Designing a nanobody against Ribonuclease VapC

An aspartate stands out at this site on Ribonuclease VapC: the starting nanobody meets it with a salt bridge, a hydrogen bond and nonpolar packing all at once. Nearby lie a hydrophobic patch and further acidic side chains. All structures and binding outcomes here are computed predictions, and none comes from an experiment.

Target sequence: MILIETDVVSELMRPLPAPAVLDWFGRQDDAGLHLSAVGEAELRRGALIFPAGRRRDRLIAEINALVWDDFGHRVLPFDSAAAREFAAIFADRRAAGRAISFPDCQIAAIARCHGAAIATRNGRDFEGCGIKIVDPWIPR

Starting binder: QLQLVESGGGLVQAGGSMRLSCAASRNTTFLSVGWHRQAPGKQRELVAKIFALFTVYADSVKGRFTISRDNTKNTVYLQMNSLKVEDTAVYYCAASTKDSEETYWGQGTQVTVSS

Co-folded model of the target and the binder:
Amino acid sequence: MILIETDVVSELMRPLPAPAVLDWFGRQDDAGLHLSAVGEAELRRGALIFPAGRRRDRLIAEINALVWDDFGHRVLPFDSAAAREFAAIFADRRAAGRAISFPDCQIAAIARCHGAAIATRNGRDFEGCGIKIVDPWIPR
Amino acid sequence: QLQLVESGGGLVQAGGSMRLSCAASRNTTFLSVGWHRQAPGKQRELVAKIFALFTVYADSVKGRFTISRDNTKNTVYLQMNSLKVEDTAVYYCAASTKDSEETYWGQGTQVTVSS
């Protein structure tokens, strides 16, 4: 089970994605790929900051198809189980003097309660959260 | 049980074109569909995949091969142009459904590119 971060999703949506990311994506078991509700919120917010127009409308339609039609139940919620993991991660990071942002802590909590790895370029934000980190930009 | 059946393989000269088809045994909603190949003495490798709105190609086939699907026929296609001898392999169709954690594989179809 792999939770893909918005940086990976955004890269795959580019006209010419990085070769390493394409190679990594091609090797994955697609049924194991998941998105978080926090990741969905980030994608939708990124689209809504564009001015009203054809580009914004197209991007919103692509996100709707990705989230509702393609991922569906593999968009993982921040629920009560994730909230318990969130509290533990946040407290541990604060005690270690390495504060974590709320969105990153929510993503880490979702991943941890499902035993999922996180795929991201920004893996440093998740170090010490008790989760496996995969960087798709690093070549095999 | 979902079954995938490949067709369209055979012998073709280098520089030629060929179209592979893969039909699903029943109507289904695909999460992903793709083509893999295995050349003699090599490991199976991805050729092309459609996952959601993402379409990916192996570097060796970019610009020469095109994957497509027809959801009304539950069929996926691989258009192969400008074929090279190194494209000689058994080509396998693979698919995943939205409600399963399993990948389904076809039996394979031989593609032979002669010089």

Numbering is sequential along each chain and follows no antibody scheme. The aspartate is target D30, which forms its salt bridge with binder K49 and its hydrogen bond with binder S32. Each trial makes replacements in the incumbent, the best binder so far, beginning with the starting design.

What does L53R/T97V do? The pair is predicted to be neutral and is not kept. In CDR2, L53 rests against target E62 and L66, whereas arginine only grazes these, A65 and D70. Binder position 97 makes no steady contact as threonine or valine.

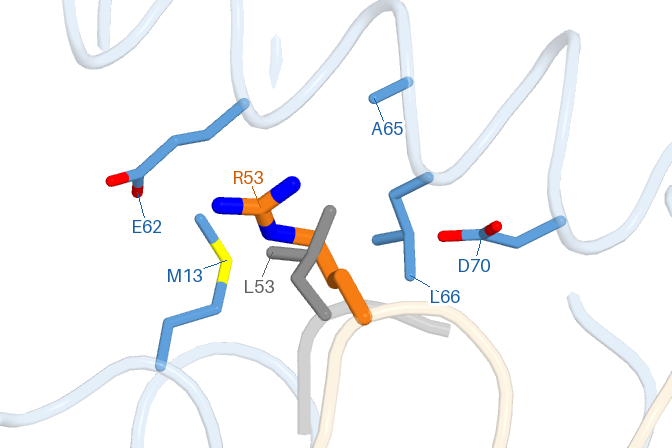
L53R near target E62, L66 and D70, with the old side chain in gray, the new one in orange and target residues in blue. Here and below, any dashes link polar atoms that lie close in one sampled model; the description keeps to bonds found in a majority of the models.

How does F54V fare? It is predicted to weaken binding. The CDR2 phenylalanine lies against the target's hydrophobic L12, M13, F25 and L66, and the variant cannot be placed reliably. In this incumbent, the shorter valine may cover too little of that patch.

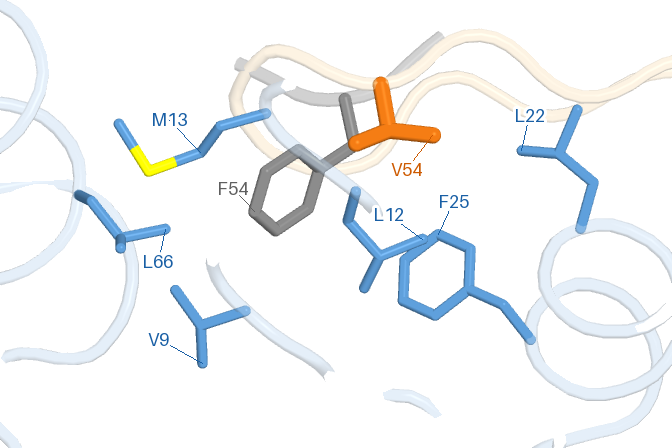
F54V beside target L12, M13, L22, F25 and L66.

What about F54V/E101S? Computed binding goes down, and the pose is uncertain. In CDR3, E101 only brushes target D29 and A31, and exchanging it for a small, uncharged serine does not make up for the loss of the ring here.

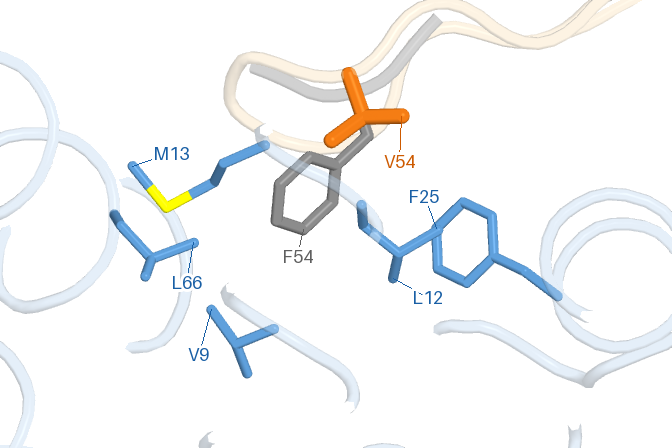
F54V with target V9, L12, M13, F25 and L66.

What follows from T29I/F54Y? The pair is predicted to be very harmful. Binder T29 has no steady contact to lose, while tyrosine brings a hydroxyl to the hydrophobic patch. Burying that polar group could be costly, but there is no dependable pose and neither replacement is tested alone.

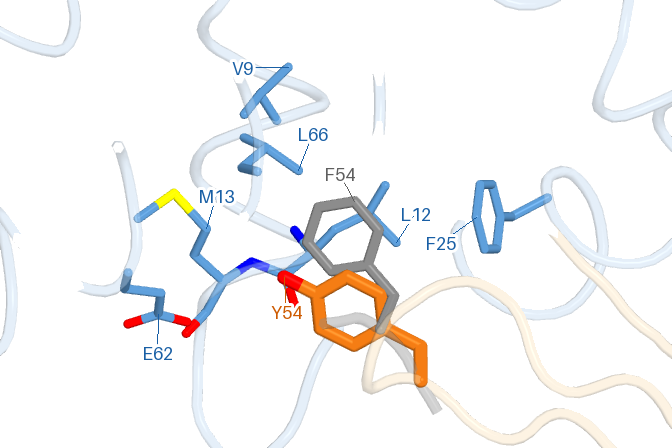
F54Y among target L12, M13, F25, E62 and L66.

How does L53F/F54L compare with the incumbent? Predicted affinity decreases. The swap moves the ring from the position facing target L12, M13 and F25 to the one beside E62, and the binding mode becomes unclear. Since composition is unchanged, shape and placement seem to matter beyond hydrophobicity.

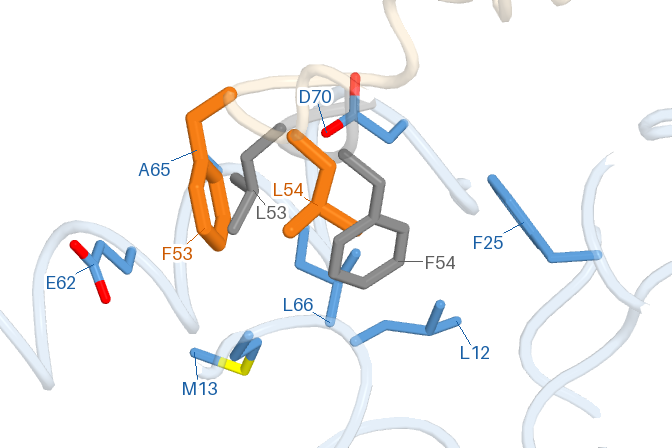
L53F/F54L near target L12, M13, F25, E62 and L66.

What is the effect of K98D/S100G? It is predicted to be strongly deleterious. In CDR3, K98 lies along target D69 and D70 and hydrogen-bonds to the D69 backbone, while binder S100 scarcely reaches target A31. The variant has no trustworthy pose. Aspartate may be repelled by the acidic pair, and glycine may loosen the loop.

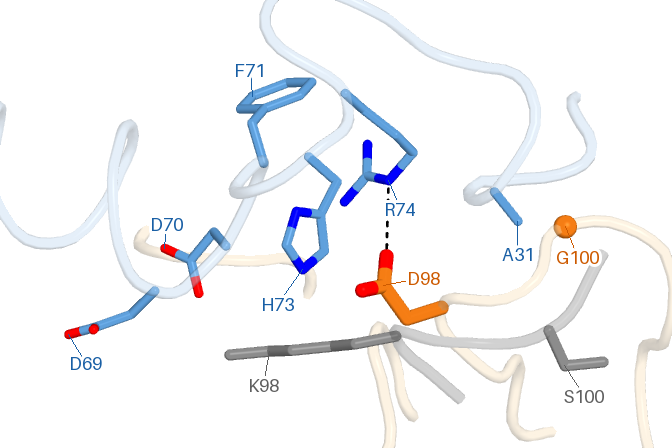
K98D/S100G with target A31, D69, D70 and R74.

Where does K49Q/L53Y lead? Computed binding goes down sharply. Binder K49 supplies the salt bridge to target D30 and a hydrogen bond to the F25 backbone, and uncharged glutamine cannot keep that bridge. This is a plausible cause, though the bulky tyrosine may contribute and the variant's placement is unresolved.

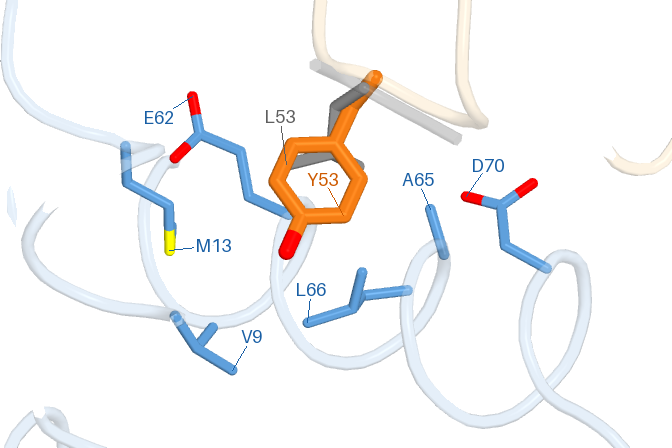
L53Y near target E62, A65, L66 and D70, with the variant laid onto the incumbent's pose.

What happens with L53A/F54V? It is predicted to be harmful. Both replacements shorten CDR2 side chains that touch target L66, and no reliable pose emerges. This incumbent may have too little grip elsewhere to spare that nonpolar surface.

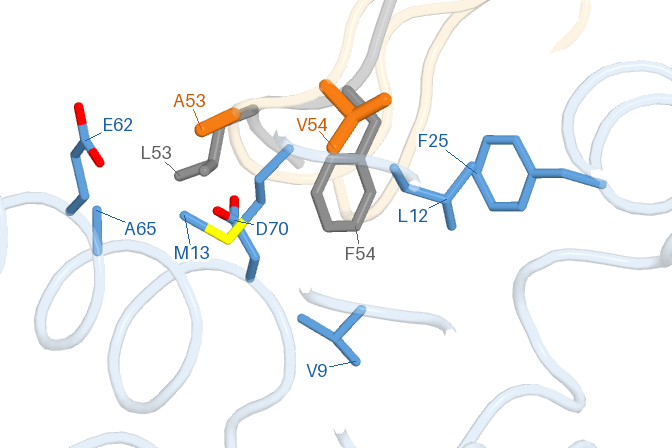
L53A/F54V beside target L12, M13, F25, E62 and A65.

What does L53R do alone? It is predicted to be harmless but brings no gain, so the incumbent stays. Arginine trades packing against target E62 and L66 for a salt bridge with D70, apparently an even exchange.

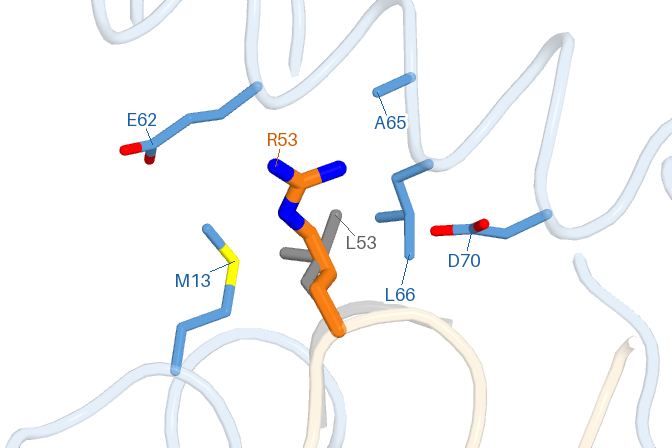
L53R with target M13, E62, A65, L66 and D70.

How does the binder take L31P? Predicted affinity is about unchanged, and leucine is retained. Contact at this CDR1 position moves from target D30 and A31 to D70. Binder K98 loses its hydrogen bonds to target D69 and R74 but gains one to the W68 backbone, and binder F51 leaves target L33. The shifts seem to cancel.

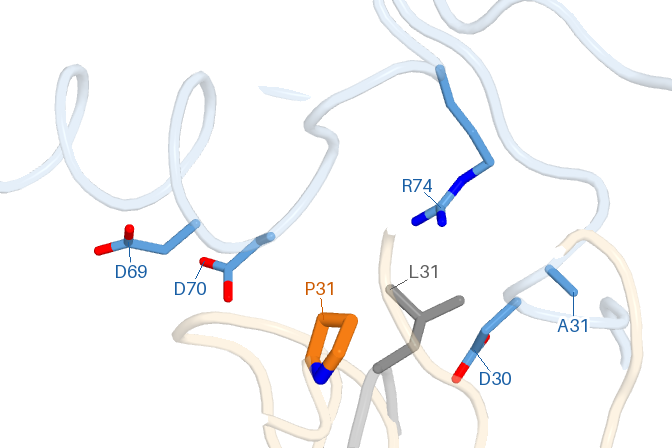
L31P near target D30, A31 and D70.

What comes of S32R/A52R? The pair is predicted to weaken binding greatly. Binder S32 hydrogen-bonds to target D30, and binder A52 sits against target D70. Arginines might suit those acids in charge, yet the variant has no convincing pose, perhaps because one or both positions lack room.

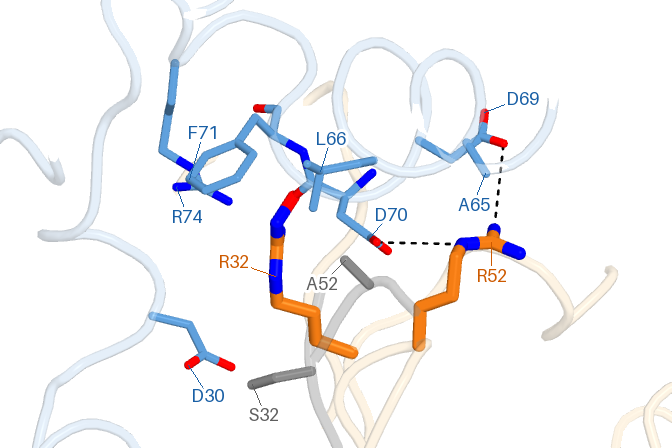
S32R/A52R with target D30, L66, D70 and F71.

And A52P? Predicted affinity decreases steeply. The alanine next to target D70 gives way to a residue that restricts the backbone and lacks an amide hydrogen. CDR2 may be distorted, although the modelled complex is too uncertain to show it.

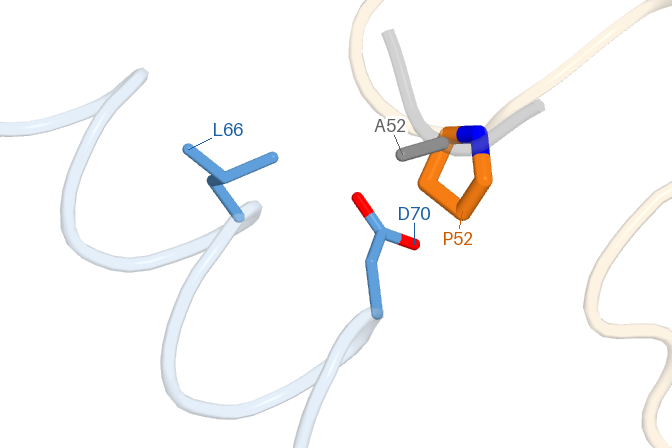
A52P beside target L66 and D70, with the variant laid onto the incumbent's pose.

What does S96V change? It is predicted to strengthen binding greatly, and the variant becomes the incumbent. In CDR3, serine has no steady target contact, whereas valine packs against target D30 and A31, probably filling spare space with its branched, nonpolar side chain. Binder L31 also shifts from target D30 to D70, and binder E101 gains a hydrogen bond to target H73.

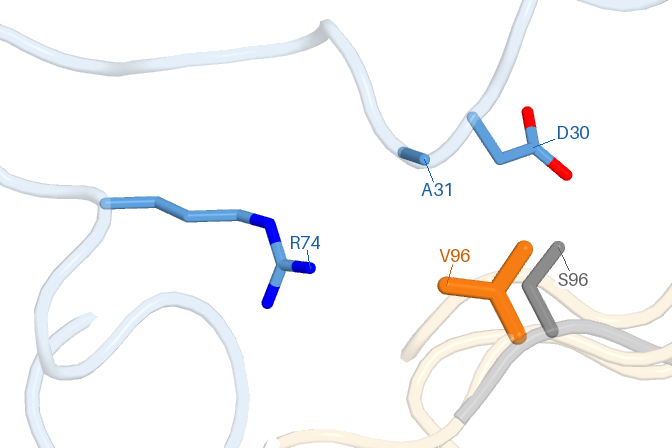
S96V with target D30, A31 and R74.

How does F54V/E101S fare on this incumbent? Computed binding goes up markedly, and both replacements are carried forward with S96V. Valine keeps target L12 and reaches L22, giving up M13, F25 and L66. Serine loses the hydrogen bond to target H73 and only skims A31 and R74. Binder T29 gains a hydrogen bond to the target D69 backbone, and binder L31 takes over from F51 against target F71.

The same pair is predicted to be harmful in the starting design, so its effect depends on S96V. Perhaps the added anchor lets the binder settle differently. Neither replacement is isolated on this background, so the credit belongs to the pair.

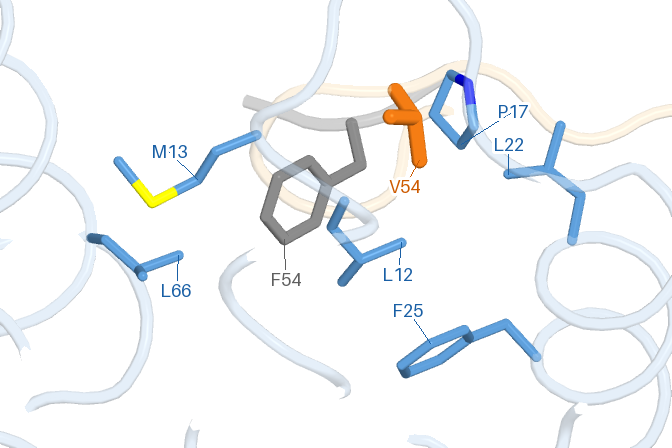
F54V among target L12, M13, P17, L22, F25 and L66.

What is the result of F30T? It is predicted to be neutral and is not adopted. Both side chains at this CDR1 position only brush target D70, which suggests that the ring adds little to the interface.

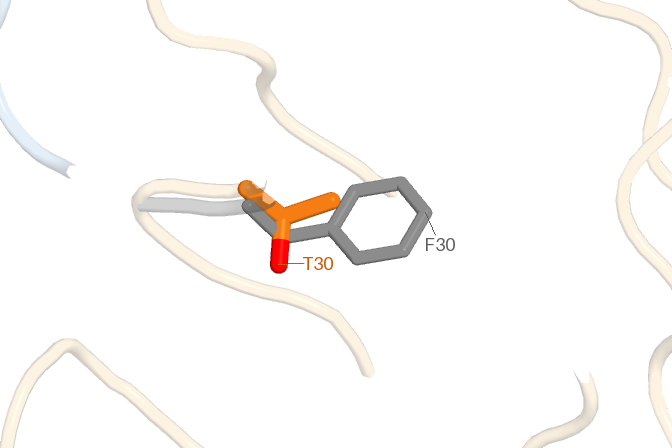
F30T, with no target residue close enough to be drawn.

What does V56F/K98R bring? It is predicted to be highly deleterious. Phenylalanine keeps target L22 and adds G26, while arginine exchanges packing against target D69 for hydrogen bonds with W68 and H73. However, binder T29 loses its bond to the target D69 backbone, and binder F51 and V54 lose target L12 and L22, respectively. The larger side chains may disturb the overall fit despite their new contacts.

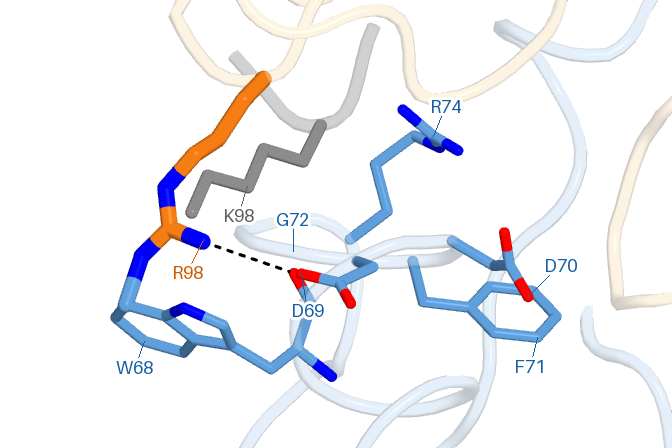
K98R near target W68, D69, D70 and R74.

How does F30H/L31K turn out? Computed binding falls a long way. Histidine reaches target D69, but lysine finds no steady partner where leucine lies against target D70 and F71. Binder T29 also lets go of target D69, and binder F51 of target L12. Losing the leucine's packing is a plausible cause, though the histidine may share responsibility.

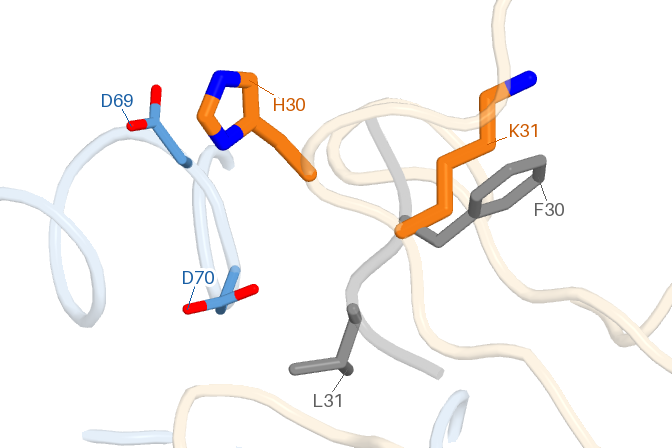
F30H/L31K beside target D69 and D70, with the old binder laid onto the new pose.

What about K98L? It is predicted to weaken binding greatly. Leucine touches target D70 and F71 as well as D69, but removes a positive charge beside an acidic surface. Binder T29 again loses its hydrogen bond to target D69, and binder F51 and V54 part from target L12 and L22. The extra local packing apparently cannot offset these losses.

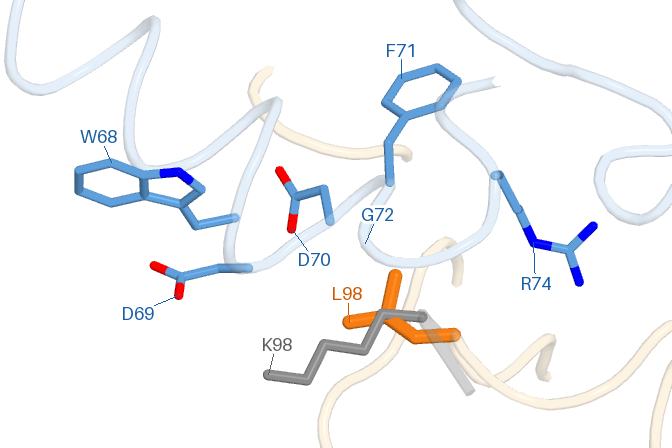
K98L with target W68, D69, D70 and F71.

The best design overall is F54V/S96V/E101S, which has a confidently modelled interface and is predicted to bind far better than the start.

Final binder: QLQLVESGGGLVQAGGSMRLSCAASRNTTFLSVGWHRQAPGKQRELVAKIFALVTVYADSVKGRFTISRDNTKNTVYLQMNSLKVEDTAVYYCAAVTKDSSETYWGQGTQVTVSS

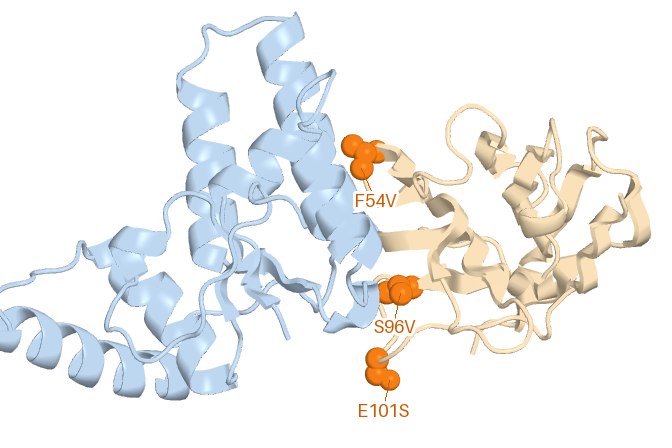
The whole final complex, with the target in pale blue, the binder in pale orange and the F54V/S96V/E101S side chains as orange spheres.

What does this target want from a binder? The predictions favor surrounding target D30 with a positive K49, a small hydrogen-bonding S32, an aromatic F51 and a compact nonpolar V96, the only replacement predicted to be beneficial by itself. Along target D69, D70 and F71, they favor binder K98, a nonpolar L31 and a hydrogen bond from T29. The patch around target L12 and L22 suits nonpolar residues at binder positions 54 and 56, with V54 favored only in the company of V96 and S101.

Binder positions 30 and 53 tolerate threonine and arginine, respectively. The predictions argue against proline at 52 and leucine at 98. Less directly, through paired replacements, they also disfavor removing the charge at 49, arginines at 32 and 52, lysine at 31, tyrosine at 54, phenylalanine at 56, and aspartate or arginine at 98. Above all, they favor side chains that fit together across the loops over those that merely add local contacts.